Nanobody substitutions against a Streptomyces NUDIX hydrolase

The surface that this nanobody covers on its target, a Streptomyces NUDIX hydrolase, spans tryptophan-rich strands, part of a helix and loops bearing arginine and glutamine.

Target sequence: MAAAVVLNDRDEVLLMWRHRFATDTWNWEIPSGIVEDGESLTAAAREVLEETGYQVKAAALRPLAYNQLIGGMCNAEHTVFLARDAVRIAEPTDTHEADRIGWFPLDGVQQMIDDRQIVAGVAVTGLLQLLARH

Starting binder sequence: QVQLVESGGGLVQAGGSLRLSCAASGFTGEIIQWWWYRQAPGKEREWVAAITSSGGGTWYADSVKGRFTISRDNAKNTVYLQMNSLKPEDTAVYYCNVYELLDGDRVKQYWGQGTQVTVSA

Structure prediction before any mutation:
């Protein structure tokens, strides 16, 4: 899985309100998707565009976090990139699983995690890593 | 700016009911989500229920599912929490939390000051 924390020059991050059918839960998440064959950078940039309508340059993505979900029990790996300079160029093309998108102040993200408004492991990991370095 | 006013808290006997309200005013964008949280003395704040402005629906914590119902009145910009079959463990300060969507896809979050619910045995 590849994902992106998209940060703008106002210190806001791009999140999507998403339903997870397997757990029947809604939460604020970062753009993410399955990496087919090929590069996690390209997959992350594609998912940002498809899910939010914002374009980011794949070549400008920077590594932010990597994790193995449960190394002893499954082979799920998550690569999270930091993206800047996003430009909205379209409407989101995949709205079936997401209700809204928006820019959230970075200084409110810790509270959102504490209050279980952000619960996806890839989102929590990427956002906390950004907060630790910022 | 945005103000949230919770009301409807109070003292009730176990098995009783209360209806909480949270009215929003002073917003310039669209209120897109309403959340209820609660915090009992000595415990972490926990979510209780949520409702969205569009097709996503309603959600409940397992501890309240089947007993509590969240609803909204868009004309009054008010969310409600109908609490039935109340138990002493439901005793807490209940907080309203909302998200406002502004121009440029900016999102802001607001918290109310809370309303006390006390359930006696």
């Amino acid at each position: 899985m590849a994902a992106a924390v998209v940060l703008n020059d106002r210190d806001e991050v791009l999140l999507m309100w998403r339903h997870r059918f397997a757990t029947d839960t809604w939460n604020w998440e970062i753009p993410s998707g399955i990496v087919e064959d090929g590069e996690s950078l390209t997959a992350a940039a594609r998912e940002v565009l498809e899910e939010t309508g914002y374009q980011v340059k794949a070549a400008a993505l920077r590594p932010l976090a990597y994790n193995q979900l449960i190394g002893g029990m499954c082979n799920a790996e998550h690569t999270v990139f930091l993206a800047r300079d996003a430009v909205r160029i379209a409407e989101p093309t995949d709205t079936h699983e997401a209700d809204r998108i928006g820019w959230f102040p970075l200084d409110g993200v810790q509270q959102m995690i504490d209050d279980r408004q952000i619960v996806a492991g890839v989102a929590v990991t990427g956002l906390l890593q950004l907060l630790a370095r910022h | 700016q945005v103000q949230l006013v919770e009301s409807g808290g109070g003292l009730v006997q176990a098995g009783g009911s209360l209806r909480l309200s949270c009215a929003a005013s002073g917003f310039t964008g669209e209120i897109i989500q309403w959340w209820w949280y609660r915090q009992a003395p000595g415990k972490e704040r926990e979510w209780v229920a949520a409702i969205t402005s569009s097709g996503g629906g309603t959600w409940y914590a397992d501890s309240v599912k089947g007993r509590f119902t969240i609803s909204r009145d868009n004309a009054k910009n008010t969310v409600y929490l109908q609490m039935n079959s109340l138990k002493p463990e439901d005793t807490a300060v209940y907080y309203c939390n909302v998200y406002e969507l502004l121009d440029g896809d900016r999102v802001k979050q607001y918290w109310g000051q809370g309303t006390q619910v006390t359930v006696s045995a």

At the start, the binder's CDR1 and CDR2 loops cover target W17, W26, W28 and R100. CDR3 pairs with the backbone of target W103, and framework residues meet target D115 and Q117. Numbering is sequential along each chain and follows no antibody scheme.

Every structure and outcome here reflects a computed view of the interface rather than a laboratory measurement. Each step is compared with the baseline, the best design so far, and its substitutions are carried forward only where stated.

1. Binder G55, in CDR2, has no consistent contact with the target. What does G55D do to predicted affinity? It reduces it sharply. The binder can no longer be placed with confidence, so there are no contacts to explain the loss.

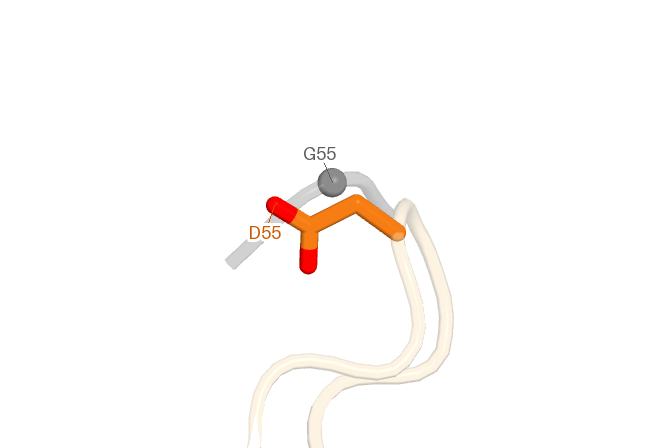
G55D with no target residue near enough to draw, in a scheme where old side chains are gray, new ones orange and target residues blue. Here and below, any dashes link polar atoms that lie close in one sampled model; the text follows the consensus of the predictions, so the two can differ.

2. Binder S54, in CDR2, hydrogen-bonds to target D99. After S54D, is the binder predicted to bind more or less avidly? Less avidly, it seems. No reliable binding arrangement emerges. Replacing a hydroxyl with a carboxylate plausibly turns a hydrogen bond into repulsion between two acids.

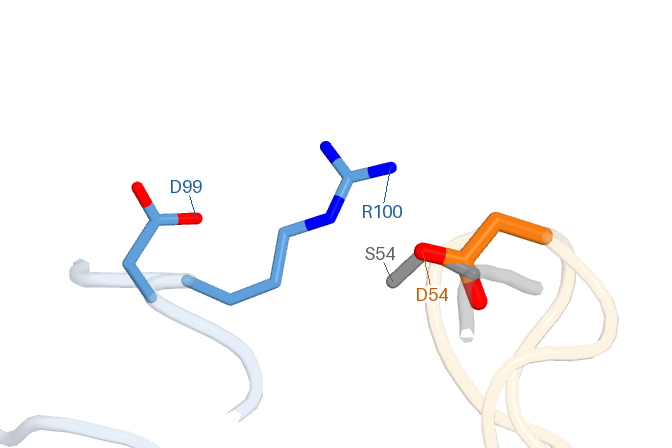
S54D with target D99 and R100.

3. Binder Q33, in CDR1, rests against target W17 and W28 and hydrogen-bonds to the latter, while binder T52, in CDR2, touches target W17. What is the effect of Q33N with T52D? Predicted affinity increases, and this design becomes the baseline. Binder N33 keeps only target W17, binder D52 hydrogen-bonds to that same tryptophan, and binder W59 gains contact with target T25. A carboxylate suits the indole NH, which may outweigh the nearby like charge of target D99, but neither substitution is tested alone.

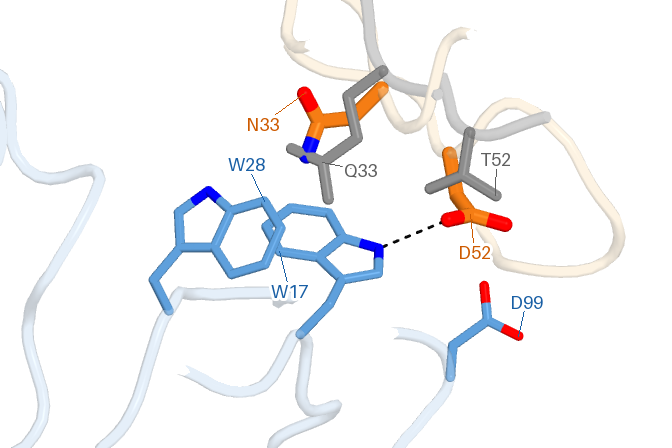
Q33N and T52D with target W17, W28 and D99.

4. Binder N97, in CDR3, hydrogen-bonds to target Q117. Say we introduce N97F: gain, loss or no real change in modelled binding? A large loss. The ring only grazes target Q117, and binder Y37 stops packing against that glutamine. Farther away, binder W59 loses target T25, and binder S54 switches from target D99 to R100. The glutamine probably needs a small polar partner here, and phenylalanine cannot replace the hydrogen bond.

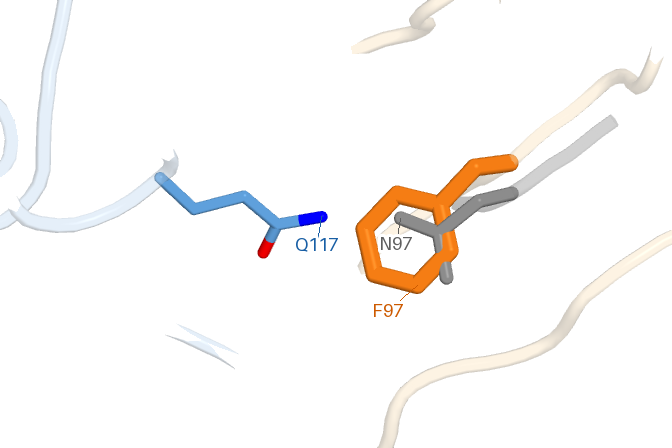
N97F with target Q117.

5. Binder G55 still lacks a lasting contact, in a baseline that now carries N33 and D52. What does G55D do to predicted affinity here? It raises it, and D55 joins the baseline. Binder D55 and D52 both lie against target W26, although binder S54 loses its bond to target D99 and binder Y37 its packing against target Q117. The same substitution is costly in step 1, so the changes at binder positions 33 and 52 presumably let CDR2 sit differently. A substitution's value can depend on its neighbours.

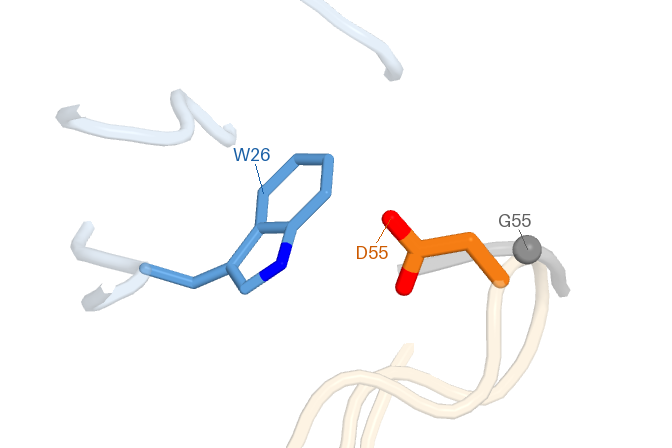
G55D with target W26.

6. Binder Y99, in CDR3, nestles among target W28, F104, M112 and Q117, hydrogen-bonding to the glutamine. After Y99P, is binding expected to be more or less avid? Less avid. Proline only brushes target W28, and binder Q109 moves its hydrogen bond from target Q111 to Q117. The likely cost is the loss of a large ring that spans this mostly hydrophobic patch.

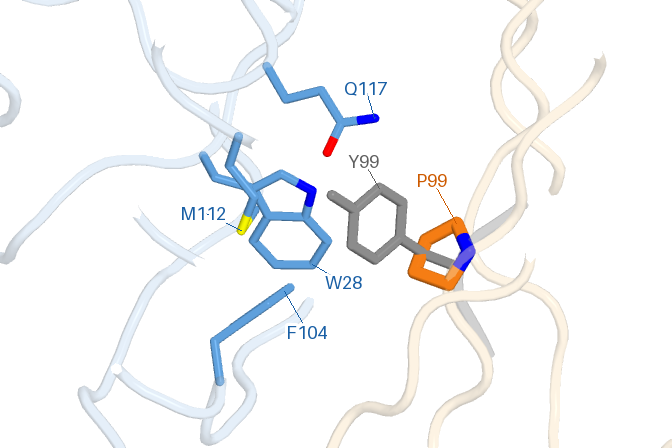
Y99P with target W28, F104, M112 and Q117.

7. Binder G104, in CDR3, makes glancing contact with target Y54 and W103. How does G104S affect computed affinity? It decreases greatly. Serine just reaches target W103, binder R106 gains a salt bridge to target E12, and binder Q109 again trades target Q111 for Q117. These contacts do not explain so large a drop.

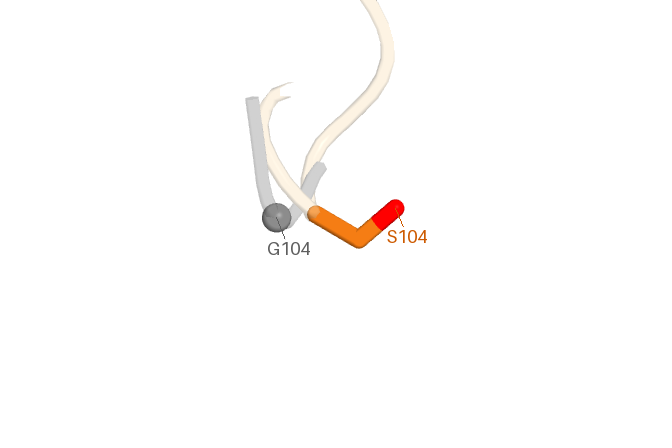
G104S, with no target residue close enough to draw.

8. Binder E30, in CDR1, forms a salt bridge with target R100, and binder D52 hydrogen-bonds to target W17 while touching target W26. Suppose we make E30S and D52Y: gain, loss or no real change? A large predicted loss, with no dependable placement of the binder. Removing the charge pair could be responsible, as could crowding the tryptophans with a bulky ring.

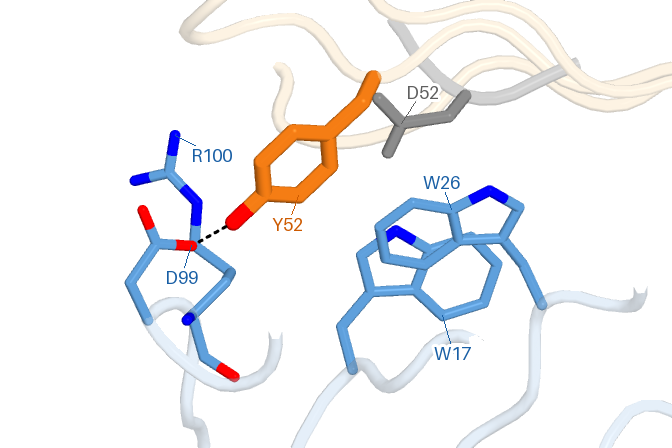
D52Y with target W17, W26, D99 and R100.

9. Binder N33 sits against target W17, and binder D52 engages target W17 and W26. What do N33M and D52T do to predicted affinity? They reduce it severely, and the arrangement of the complex becomes uncertain. Both positions from step 3 change while binder D55 stays. As in step 1, that aspartate may be poorly tolerated without binder N33 and D52, though methionine could carry its own cost.

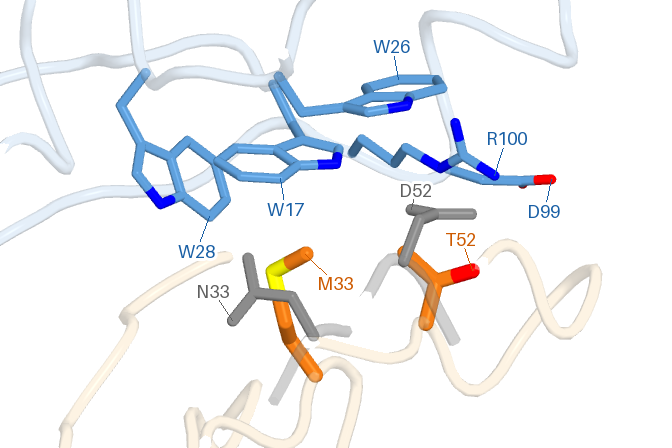
N33M and D52T with target W17, W26, W28, D99 and R100.

10. Binder L101, in CDR3, lightly touches target R100 and I101. After L101F, does the modelled binder hold on more or less avidly? Less avidly, it seems. The ring settles against target W28, R100 and I101, but binder I32 and W59 both lose target W17. The added packing may come at the price of shifting the other loops.

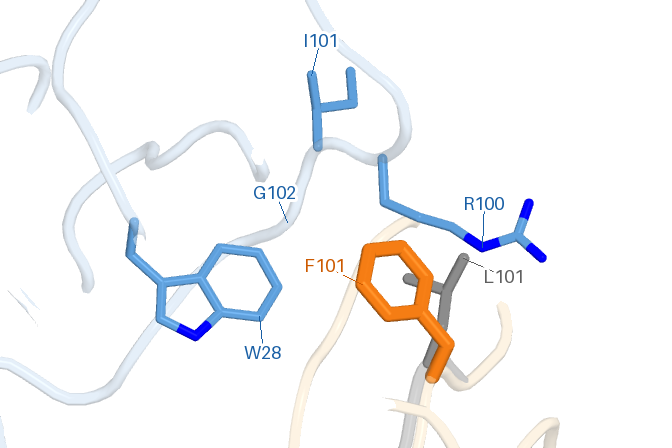
L101F with target W28, R100, I101 and G102.

11. Binder Y99 contacts target W28, F104, M112 and Q117. Binder D105, also in CDR3, hydrogen-bonds to target Y54, forms a salt bridge with target R88 and pairs backbone to backbone with target W103. What is the effect of Y99Q with D105G? Predicted affinity decreases steeply, and no trustworthy pose remains. Losing the ring and the carboxylate together probably weakens CDR3's hold, though their shares cannot be separated.

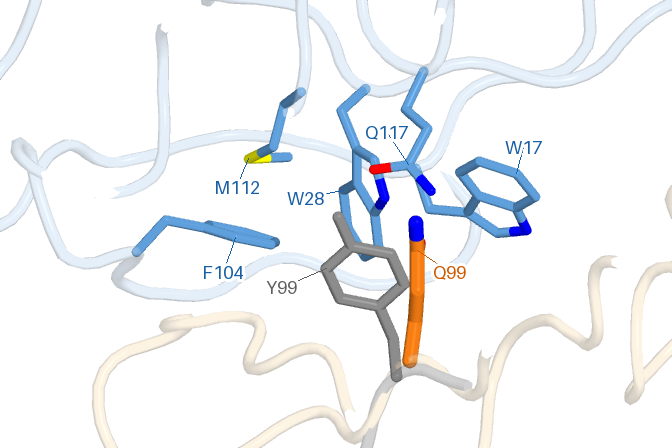
Y99Q, laid onto the earlier design's pose, with target W17, W28, F104, M112 and Q117.

12. Binder N33 touches target W17, and binder D105 links to target Y54, R88 and W103. Say we introduce N33D and D105A: gain, loss or no real change in computed binding? A heavy loss, with the binder's position left in doubt. Alanine cannot keep the salt bridge, and an extra acid near binder D52 may also be unfavourable.

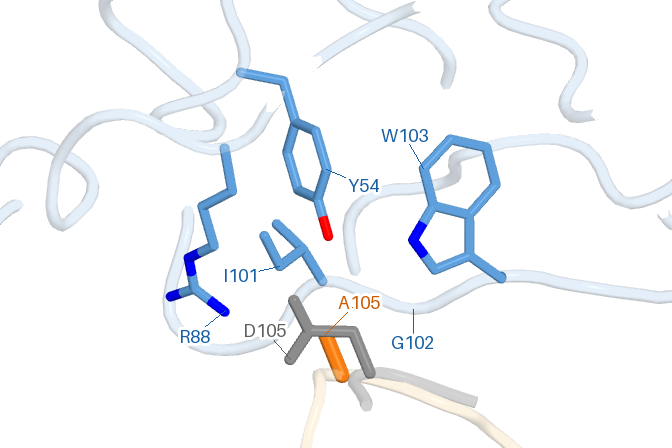
D105A with target Y54, R88, I101, G102 and W103.

13. Binder D55 leans on target W26, while binder L102, in CDR3, has no regular target partner. What do D55T and L102G do to predicted affinity? They raise it, and both enter the baseline. Threonine keeps the contact with target W26, and glycine makes no lasting contact, so the contacts leave the gain unexplained. Less negative charge near binder D52, or a more flexible CDR3, might contribute.

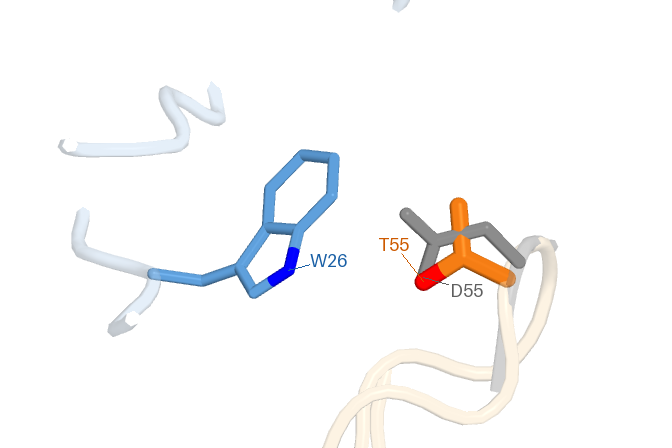
D55T with target W26.

14. Binder E30 lies along target R100 in a salt bridge, and binder D52 hydrogen-bonds to target W17 and touches target W26. After E30Y and D52V, is binding predicted to be more or less avid? Much less avid. Tyrosine finds no stable partner, and valine touches both tryptophans without a hydrogen bond. Binder T55 loses target W26, and binder Q109 shifts from target Q111 to Q117. Hydrophobic contact apparently cannot replace the polar pairing at one or both sites.

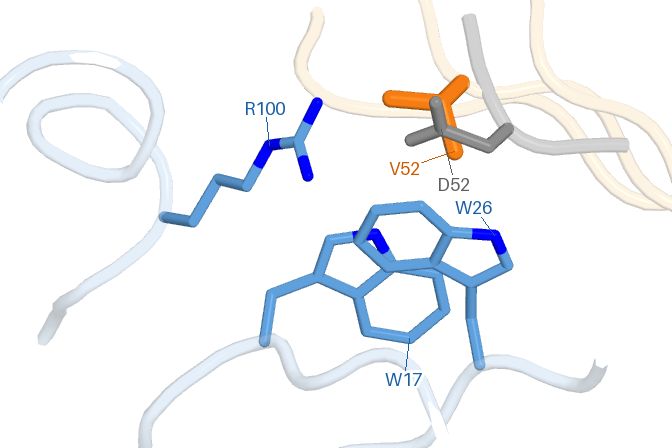
D52V with target W17, W26 and R100.

15. Binder E30 pairs with target R100, and binder G104 skims target W103. How do E30D and G104K affect computed affinity? There is no discernible effect, and the baseline stays. The shorter acid scarcely reaches target R100, lysine still skims target W103, and binder W111 gains contact with target D115. So neither the salt bridge nor the glycine seems indispensable in this background, despite step 7, although opposing effects could be cancelling.

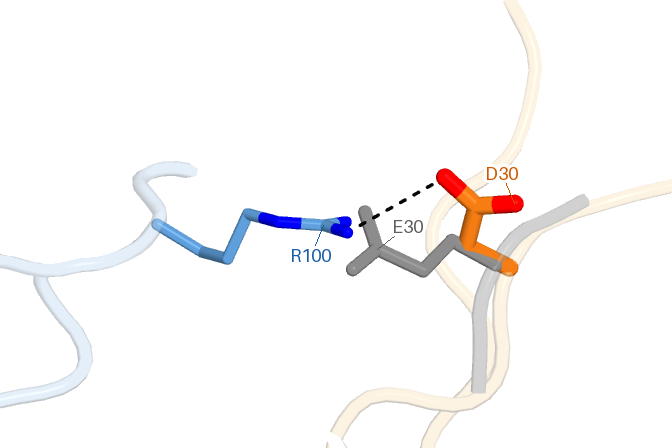
E30D with target R100.

16. Binder W59, in CDR2, covers target W17, T25 and W26, and binder Y99 spans target W28, F104, M112 and Q117. Suppose we make W59H and Y99L: gain, loss or no real change? A predicted loss. Histidine keeps only target W26, adding a hydrogen bond, and leucine keeps only target W28 and F104. Binder I32 loses target W17, binder D52 and T55 lose target W26, and binder D52 nears the like charge of target D99. New hydrogen bonds from binder N33 and Q109 seem insufficient to offset the reduced coverage.

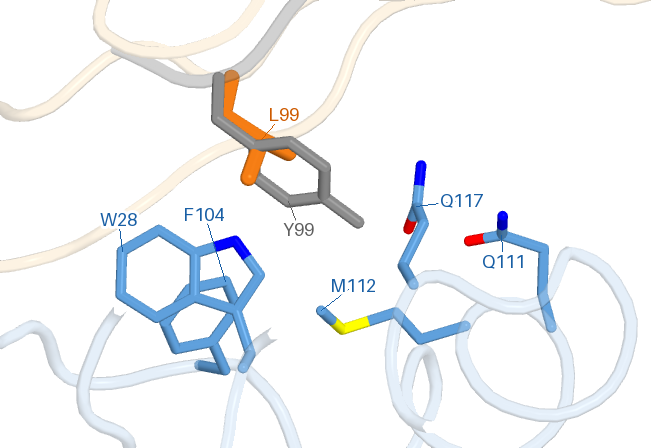
Y99L with target W28, F104, Q111, M112 and Q117.

17. Binder S54 now only grazes target R100, as binder L101 does target I101. What do S54L and L101I do to predicted affinity? They reduce it greatly. The new leucine presses against target A98 and R100, and the new isoleucine brushes target I101 and G102. Binder D52 gains a salt bridge to target R100, binder V107 packing against target W103, and binder Q109 a hydrogen bond to target Q117. These added contacts do not account for the loss.

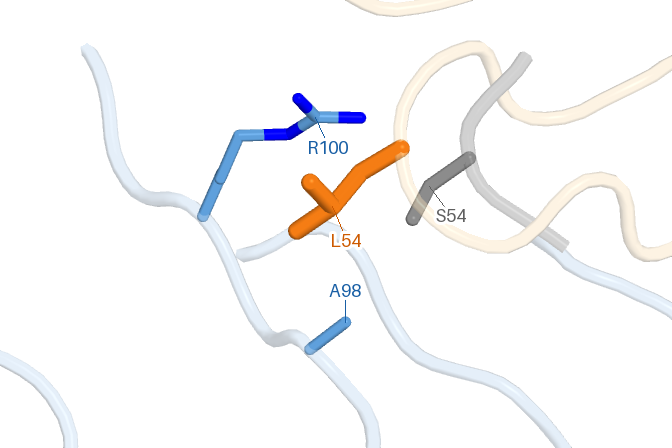
S54L with target A98 and R100.

The best design overall is the baseline from step 13. It carries Q33N, T52D, G55T and L102G relative to the start and is predicted to bind far better.

Final binder sequence: QVQLVESGGGLVQAGGSLRLSCAASGFTGEIINWWWYRQAPGKEREWVAAIDSSTGGTWYADSVKGRFTISRDNAKNTVYLQMNSLKPEDTAVYYCNVYELGDGDRVKQYWGQGTQVTVSA

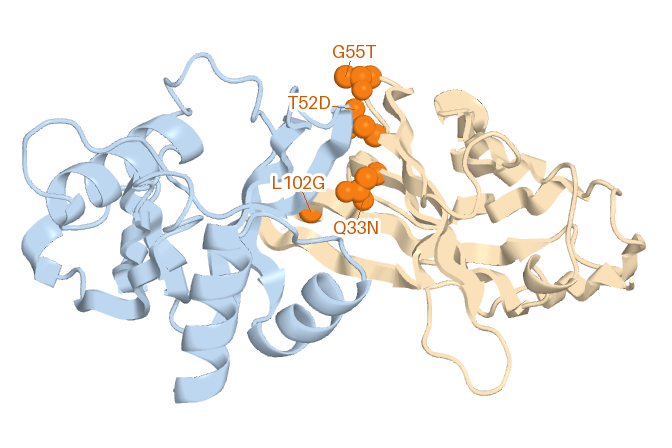
The final complex, with the target pale blue, the binder pale orange and the side chains that differ from the start as orange spheres.

Against target W17 and W26, the predictions favour compact polar residues, binder N33, D52 and T55, working as a set. Around them, binder I32, W35 and W59 supply hydrophobic cover for the target's tryptophans. Binder Y99 provides a large aromatic ring for target W28, F104 and M112, and joins binder Y37 and the small amide of binder N97 in hydrogen-bonding to target Q117.

The favoured design also matches charges: binder E30 with target R100, binder R45 with target D115, binder D105 with target R88 and binder R106 with target E12. Binder D105 and V107 pair with the backbone of target W103. These pairings are seen in the models, but no step tests one in isolation.

The predictions argue against a bulky ring at binder position 97 or 101, smaller residues at 99, aspartate at 54, and serine at 104 in the background tried. They also disfavour every combination tried that removes the acid at binder position 30, 52 or 105. Extra contacts alone do not signal better predicted binding, and each substitution needs judging in the design that will carry it.